Side-chain swaps in a minibinder against a bacterial PepSY domain-containing protein

The target, a bacterial PepSY domain-containing protein or one domain of it: MFNRNKKLDKADLDELREKAKLIKQHIAIAQALDMQKNTWLVSLFSKYGLDGNKEWSFDLKTGEITEVNQKKGGEK

The starting design, an 87-residue minibinder: NEEEEDRRNPLAFRLLKKQLKNLLPKFEEYIEEVELTGKVDPEKIKKAKEQAKKFKRQLKGVKSIKELLEFVKEVLPIIFEIIAILQ

A model of the two together, with the target as the first chain:
Amino acid sequence: MFNRNKKLDKADLDELREKAKLIKQHIAIAQALDMQKNTWLVSLFSKYGLDGNKEWSFDLKTGEITEVNQKKGGEK
Amino acid sequence: NEEEEDRRNPLAFRLLKKQLKNLLPKFEEYIEEVELTGKVDPEKIKKAKEQAKKFKRQLKGVKSIKELLEFVKEVLPIIFEIIAILQ
């Protein structure tokens, strides 16, 4: 056997696996909540007259709705 | 072909569907990390994996924004419940 790499002992590997699990758990939760938020926002498009063929930004501080990538050159 | 389907659906649909397509693999990664700990009943792991695969298959059949919104409303609570059960 020519493996020269050190290996975590069982206790340390178990701890690493627990930390990785918690990281993946929080990532999955955060992404599900973000999806829930975006799904709800899309359900509001008709209420605010938003075009579903455009991308919209919703300011968390003010509630202002703006089109993503809209520029003054939009008159082009 | 996929480009033609994209043009038939509004941007909101395409963005949300893409978001869900990206979420389901992250949910699967979590299940795999739980499995590696060896601390959770293998039957619970098996059921969680089966549910994730079922969601991925069902998502392929979602063709409208109305269907997508309804599907997400069913999927996300189940994802939260499974995460709580597996922790």
């Amino acid at each position: 056997m020519f493996n020269r790499n050190k290996k975590l002992d069982k206790a340390d590997l178990d701890e690493l696996r627990e930390k990785a699990k918690l990281i993946k758990q929080h990532i999955a939760i955060a992404q599900a909540l973000d999806m829930q938020k975006n799904t709800w926002l899309v359900s509001l498009f008709s209420k605010y007259g938003l075009d579903g063929n455009k991308e919209w930004s919703f300011d968390l501080k003010t509630g202002e709705i703006t089109e993503v990538n809209q520029k003054k050159g939009g008159e082009k | 072909n996929e480009e033609e389907e994209d043009r038939r659906n509004p941007l909101a649909f395409r963005l949300l569907k893409k978001q869900l397509k990206n979420l389901l693999p992250k949910f699967e990664e979590y299940i795999e990390e739980v499995e590696l700990t060896g601390k959770v009943d293998p039957e619970k792991i098996k059921k969680a994996k089966e549910q994730a695969k079922k969601f991925k298959r069902q998502l392929k059949g979602v063709k409208s924004i109305k269907e997508l919104l309804e599907f997400v409303k069913e999927v996300l609570p189940i994802i939260f419940e499974i995460i709580a059960i597996l922790q």

The site runs along a helical stretch of the target, from a charged end (Arg17, Glu18, Lys21, Lys24) through a largely nonpolar face (Ala32, Met35, Thr39, Val42) to the loop around Gly52 and Asn53. The binder covers it mainly with its first and third helices. All structures and outcomes here are computed predictions, and none comes from an assay. Each mutant is built on the working design, the best so far, and compared with it.

The mutant with isoleucine in place of Leu16, in the binder's first helix, is predicted to be a weaker binder than the starting design. Leucine lies against the target's Met35, Asn38, Thr39 and Val42, whereas the mutant cannot be placed reliably on the target. Isoleucine branches closer to the backbone and may fit this surface poorly. Leu16 stays.

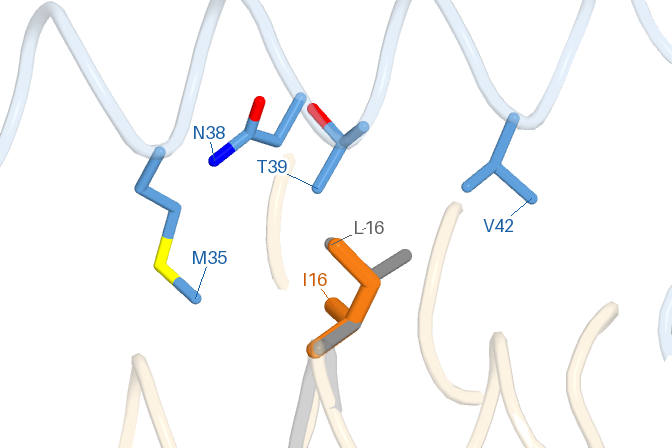
Isoleucine in place of Leu16 by target Met35, Asn38, Thr39 and Val42, with the old side chain gray, the new one orange and target residues blue. Here and below, any dashes link polar atoms that lie close in one sampled model; the discussion ignores those that don't recur across predictions.

With alanine in place of Pro10, early in the first helix, the binder is predicted to perform better. Proline rests against the target's Gly52, while alanine makes a backbone hydrogen bond to its Asn53. The binder's Arg7 and Arg8 also gain backbone bonds to this loop, although Leu11 loses its bond to Gly52. Removing the proline ring frees a backbone NH and probably lets the segment settle differently. This becomes the working design.

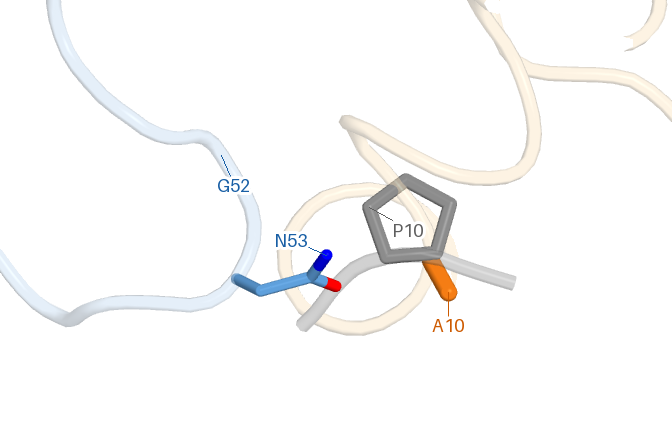
Alanine in place of Pro10, by target Gly52 and Asn53.

The mutant with glutamate in place of Pro25 and valine in place of Thr37, both in the first helix, is expected to engage the target more strongly than the working design. Valine keeps threonine's contacts with the target's Arg17 and Lys21 and adds Glu18, plausibly suiting the nonpolar stems of these side chains. Position 25 has no lasting contact either way, but losing a proline may steady the helix. Neither swap can be credited alone, and both are carried forward.

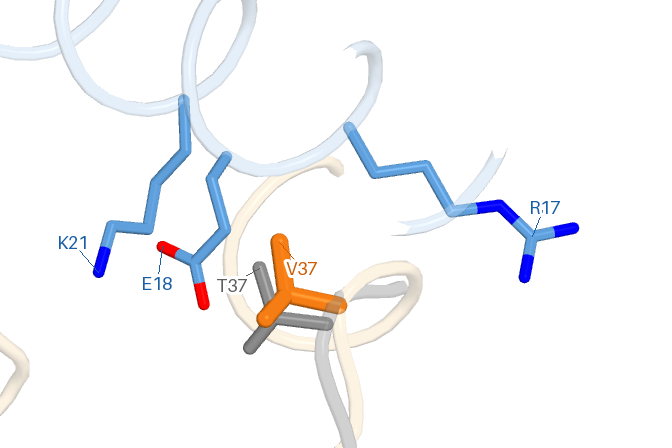
Valine in place of Thr37, by target Arg17, Glu18 and Lys21.

Glutamine in place of Leu11, with serine in place of Ile83, gives a far weaker predicted binder than the working design. Glutamine keeps the backbone bond to the target's Asn53 but loses contact with Lys54. In the third helix, isoleucine sits against the target's Gln25 and Ile29, which the small serine only grazes. Lost nonpolar contact at either position could be responsible, and both swaps are dropped.

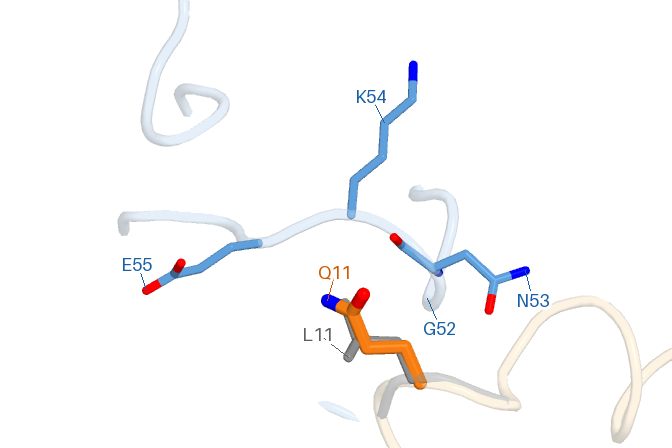
Glutamine in place of Leu11, by target Gly52, Asn53, Lys54 and Glu55.

With methionine in place of Leu16, the binder is predicted to perform worse than the working design. Methionine reaches the same target residues as leucine, though the binder's Ala12 loses touch with the target's Val42. As with isoleucine, shape seems to matter beyond nonpolar character, and leucine stays.

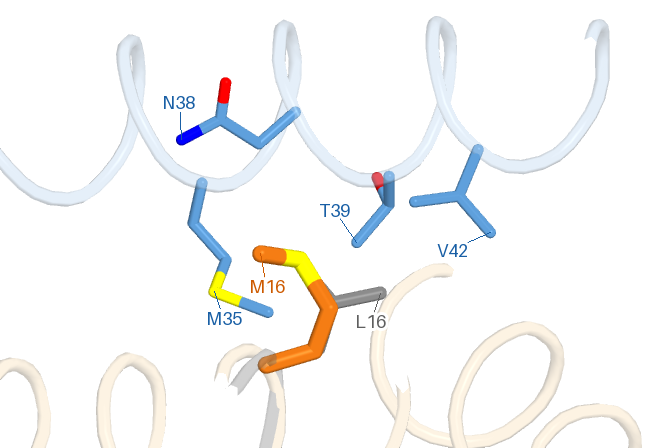
Methionine in place of Leu16, by target Met35, Asn38, Thr39 and Val42.

The mutant with lysine in place of Val37 is expected to engage the target less strongly than the working design. Lysine forms a salt bridge with the target's Glu18, but the binder's Lys39 loses its own bridge to that residue. The new charge also sits near the target's Lys21, and contact with Arg17 goes. The swap appears to trade one bridge for another while adding repulsion. Valine remains.

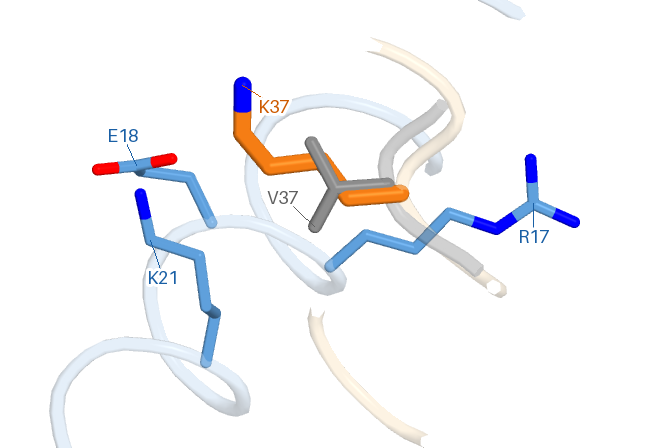
Lysine in place of Val37, by target Arg17, Glu18 and Lys21.

Isoleucine in place of Ala12, with arginine in place of Glu29, gives a weaker predicted binder than the working design. Arginine touches the target's Lys24 but cannot keep glutamate's salt bridge, which passes to the binder's Glu33. Isoleucine keeps alanine's contacts and presses on the target's Gly52, while the binder's Leu16 loses the target's Asn38 and Thr39. Either crowding or the charge reversal may be the cost, and neither first-helix swap is kept.

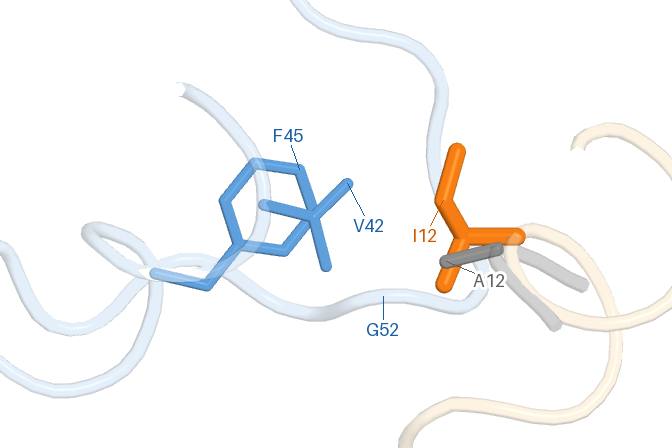
Isoleucine in place of Ala12, by target Val42, Phe45 and Gly52.

With tyrosine in place of Asn9, early in the first helix, predicted performance is on a par with the working design. Asparagine only brushes the target, whereas the ring lies against its Val42 and Phe45. The binder's Arg8, however, loses a backbone bond to the target's Asn53, which may offset the gain. Asn9 stays.

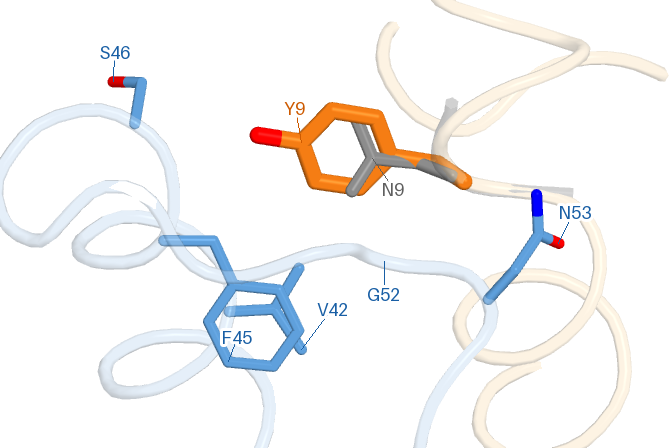
Tyrosine in place of Asn9, by target Val42, Phe45, Ser46, Gly52 and Asn53.

The mutant with isoleucine in place of Val72, in the third helix, is expected to engage the target about as strongly as the working design. Both side chains meet the target's Met35 and Thr39, so the extra carbon seems tolerated without adding anything. Valine is retained.

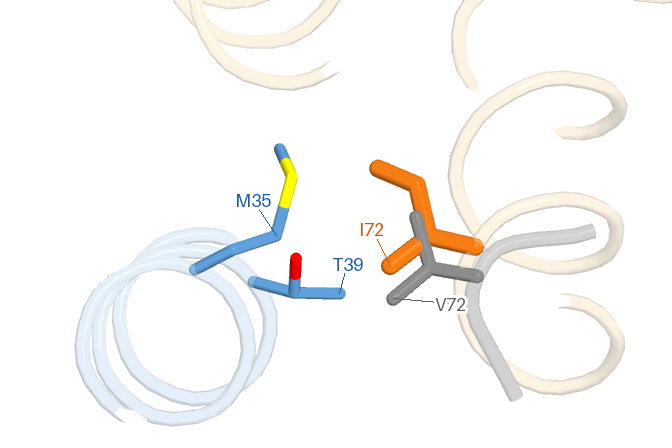
Isoleucine in place of Val72, by target Met35 and Thr39.

Serine in place of Gln19, with tryptophan in place of Gln87, gives a far weaker predicted binder than the working design. From the first helix, Gln19 hydrogen bonds to the target's Asp34 and Asn38 and lies against Met35, while the shorter serine merely skims Met35. At the binder's C terminus, tryptophan trades a hydrogen bond to the target's Gln25 for packing against Leu22 and Gln25. The lost bonds are a likely cause, though the swaps cannot be separated. Both are dropped.

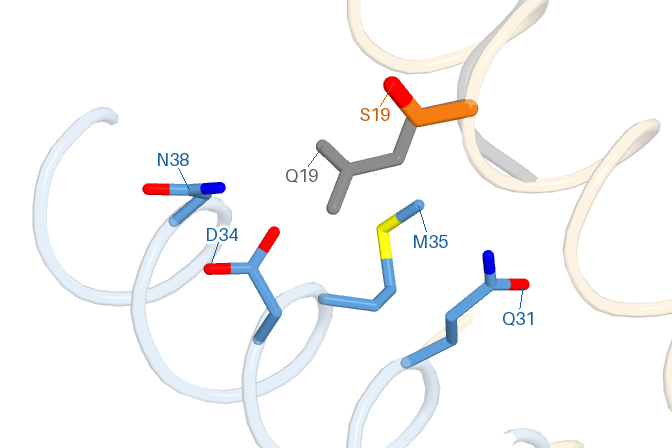
Serine in place of Gln19, by target Gln31, Asp34, Met35 and Asn38.

With valine in place of Leu16 and glutamine in place of Asn22, both in the first helix, the binder is predicted to perform worse than the working design. Valine reaches only the target's Thr39, giving up Met35, Asn38 and Val42. Position 22 hardly meets the target's Gln31 with either side chain, so the shorter valine is the likelier cause. Neither swap is kept.

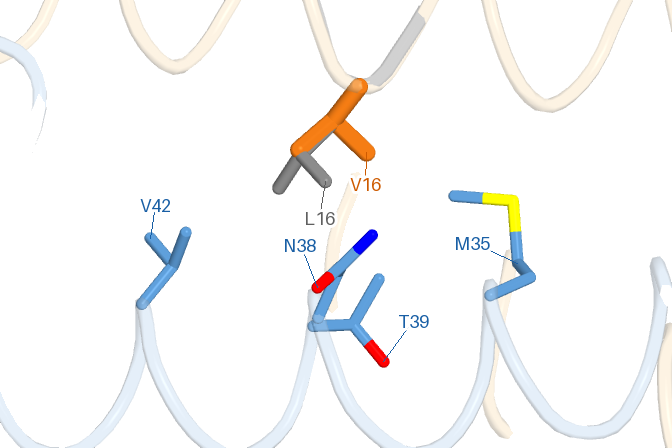
Valine in place of Leu16, by target Met35, Asn38, Thr39 and Val42.

The mutant with valine in place of Gln19 and glutamine in place of Val34 is expected to engage the target far less strongly than the working design. Valine still touches the target's Met35, but its side chain cannot bond to Asp34 or Asn38. Further along the helix, position 34 meets the target's Lys21 either way. Suspicion again falls on losing Gln19, though that change is not isolated. Both swaps are discarded.

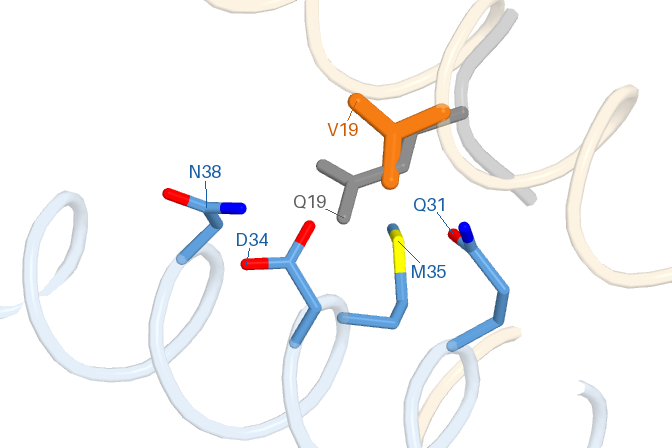
Valine in place of Gln19, by target Gln31, Asp34, Met35 and Asn38.

Glutamate in place of Tyr30, with leucine in place of Val72, gives a far weaker predicted binder than the working design. From the first helix, tyrosine covers the target's Lys24 and Gln25 and hydrogen bonds to the latter. The mutant has no dependable modelled placement, so its contacts are unknown. Losing the ring may be costly, or leucine may fit the target's Met35 and Thr39 less well than valine and isoleucine do. Neither swap is kept.

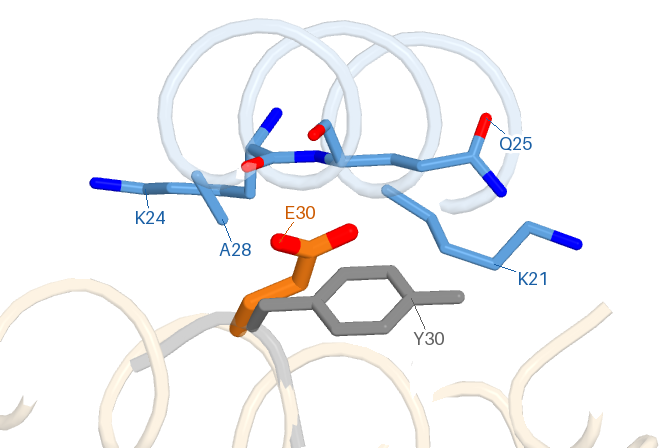
Glutamate in place of Tyr30, with the mutant laid onto the earlier design's pose, by target Lys21, Lys24, Gln25 and Ala28.

With tyrosine in place of Leu16 and histidine in place of Leu69, predicted performance is far worse than that of the working design. The two leucines converge on the target's Thr39 from the first and third helices, and the mutant yields no trustworthy bound arrangement. One or both of the bulkier, more polar rings probably disrupt this packing. Both leucines stay.

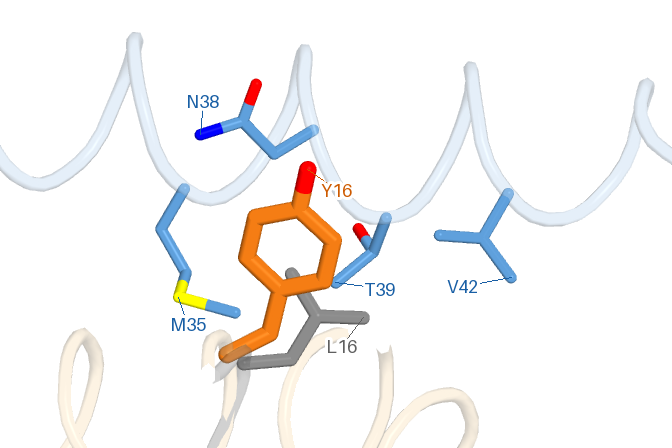
Tyrosine in place of Leu16, by target Met35, Asn38, Thr39 and Val42.

The mutant with histidine in place of Asn9 and tyrosine in place of Ala10 is expected to engage the target less strongly than the working design. Histidine, like asparagine, just brushes the target's Phe45, Gly52 and Asn53, and tyrosine keeps alanine's backbone bond to Asn53. These contacts do not explain the decline. Both swaps are dropped.

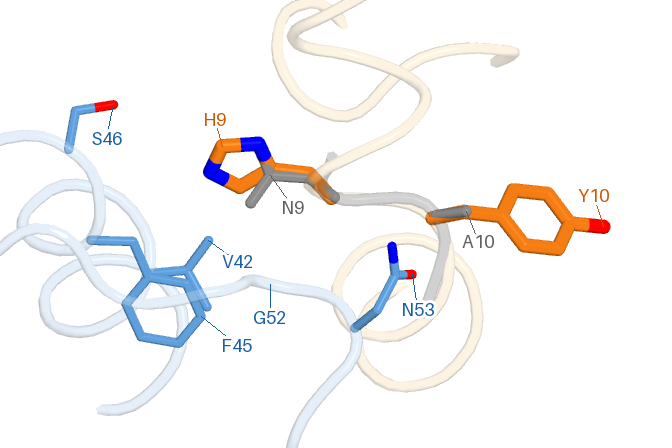
Histidine in place of Asn9 and tyrosine in place of Ala10, by target Val42, Phe45, Ser46, Gly52 and Asn53.

Leucine in place of Glu5, with alanine in place of Glu33, gives a stronger predicted binder than the working design. Position 5 makes no lasting contact either way. Alanine keeps glutamate's contacts with the target's Lys21 and Lys24 but loses Ala20. Elsewhere, the binder's Asn22 gains a hydrogen bond to the target's Gln31, while the binder's Arg8 and Tyr30 each lose one. The contacts offer no clear reason, though both new residues may stabilize the first helix. Both swaps are carried forward.

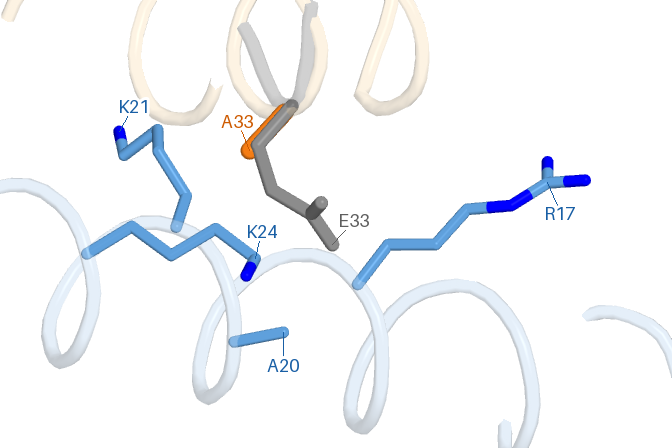
Alanine in place of Glu33, by target Arg17, Ala20, Lys21 and Lys24.

With asparagine in place of Leu15, in the first helix, the binder is predicted to perform on a par with the working design. Leucine only grazes the target's Glu55 and asparagine holds no contact, so there is probably little to lose at this edge. Leu15 stays.

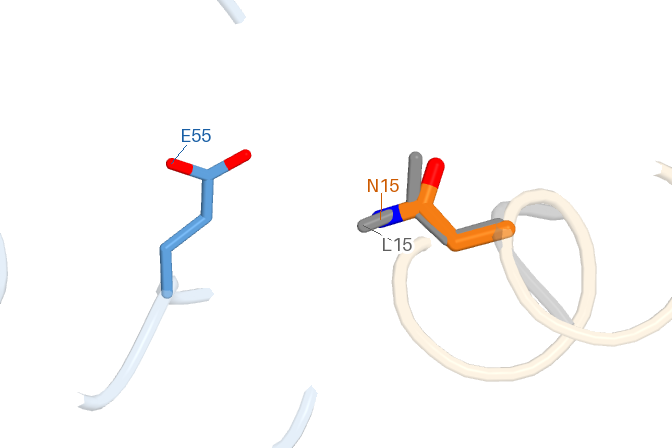
Asparagine in place of Leu15, by target Glu55.

The best design overall: NEEELDRRNALAFRLLKKQLKNLLEKFEEYIEAVELVGKVDPEKIKKAKEQAKKFKRQLKGVKSIKELLEFVKEVLPIIFEIIAILQ

It differs from the start by Leu5, Ala10, Glu25, Ala33 and Val37, and is predicted to be a far better binder, with a confidently modelled interface.

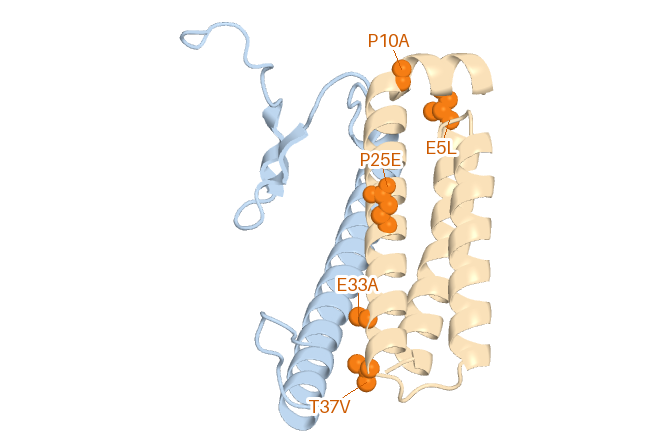
The final complex, with the target pale blue, the binder pale orange and the side chains that differ from the start as orange spheres.

The predictions favor a binder that covers the target's nonpolar face with closely fitting hydrophobic side chains: Leu16, Leu20 and Leu23 from the first helix, and Ile65, Leu69, Val72, Leu76, Phe80 and Ile83 from the third. Every mutant lacking leucine at 16 fares worse, while 72 accepts valine or isoleucine. Beside this patch, the binder's Gln19 bonds to the target's Asp34 and Asn38, and its Tyr30 covers the target's Lys24 and Gln25. Both look important, though the evidence comes from paired swaps.

At the target's loop, the predictions favor backbone hydrogen bonds, with alanine over proline at binder position 10. At the charged end, they favor valine over lysine at 37, and the best design keeps salt bridges from its Glu29 and Lys39 to the target's Lys24 and Glu18. They argue against a positive charge beside the target's Lys21 and, less certainly, against bulk at binder positions 10 and 12 or polar replacements for Leu11, Leu69 and Ile83.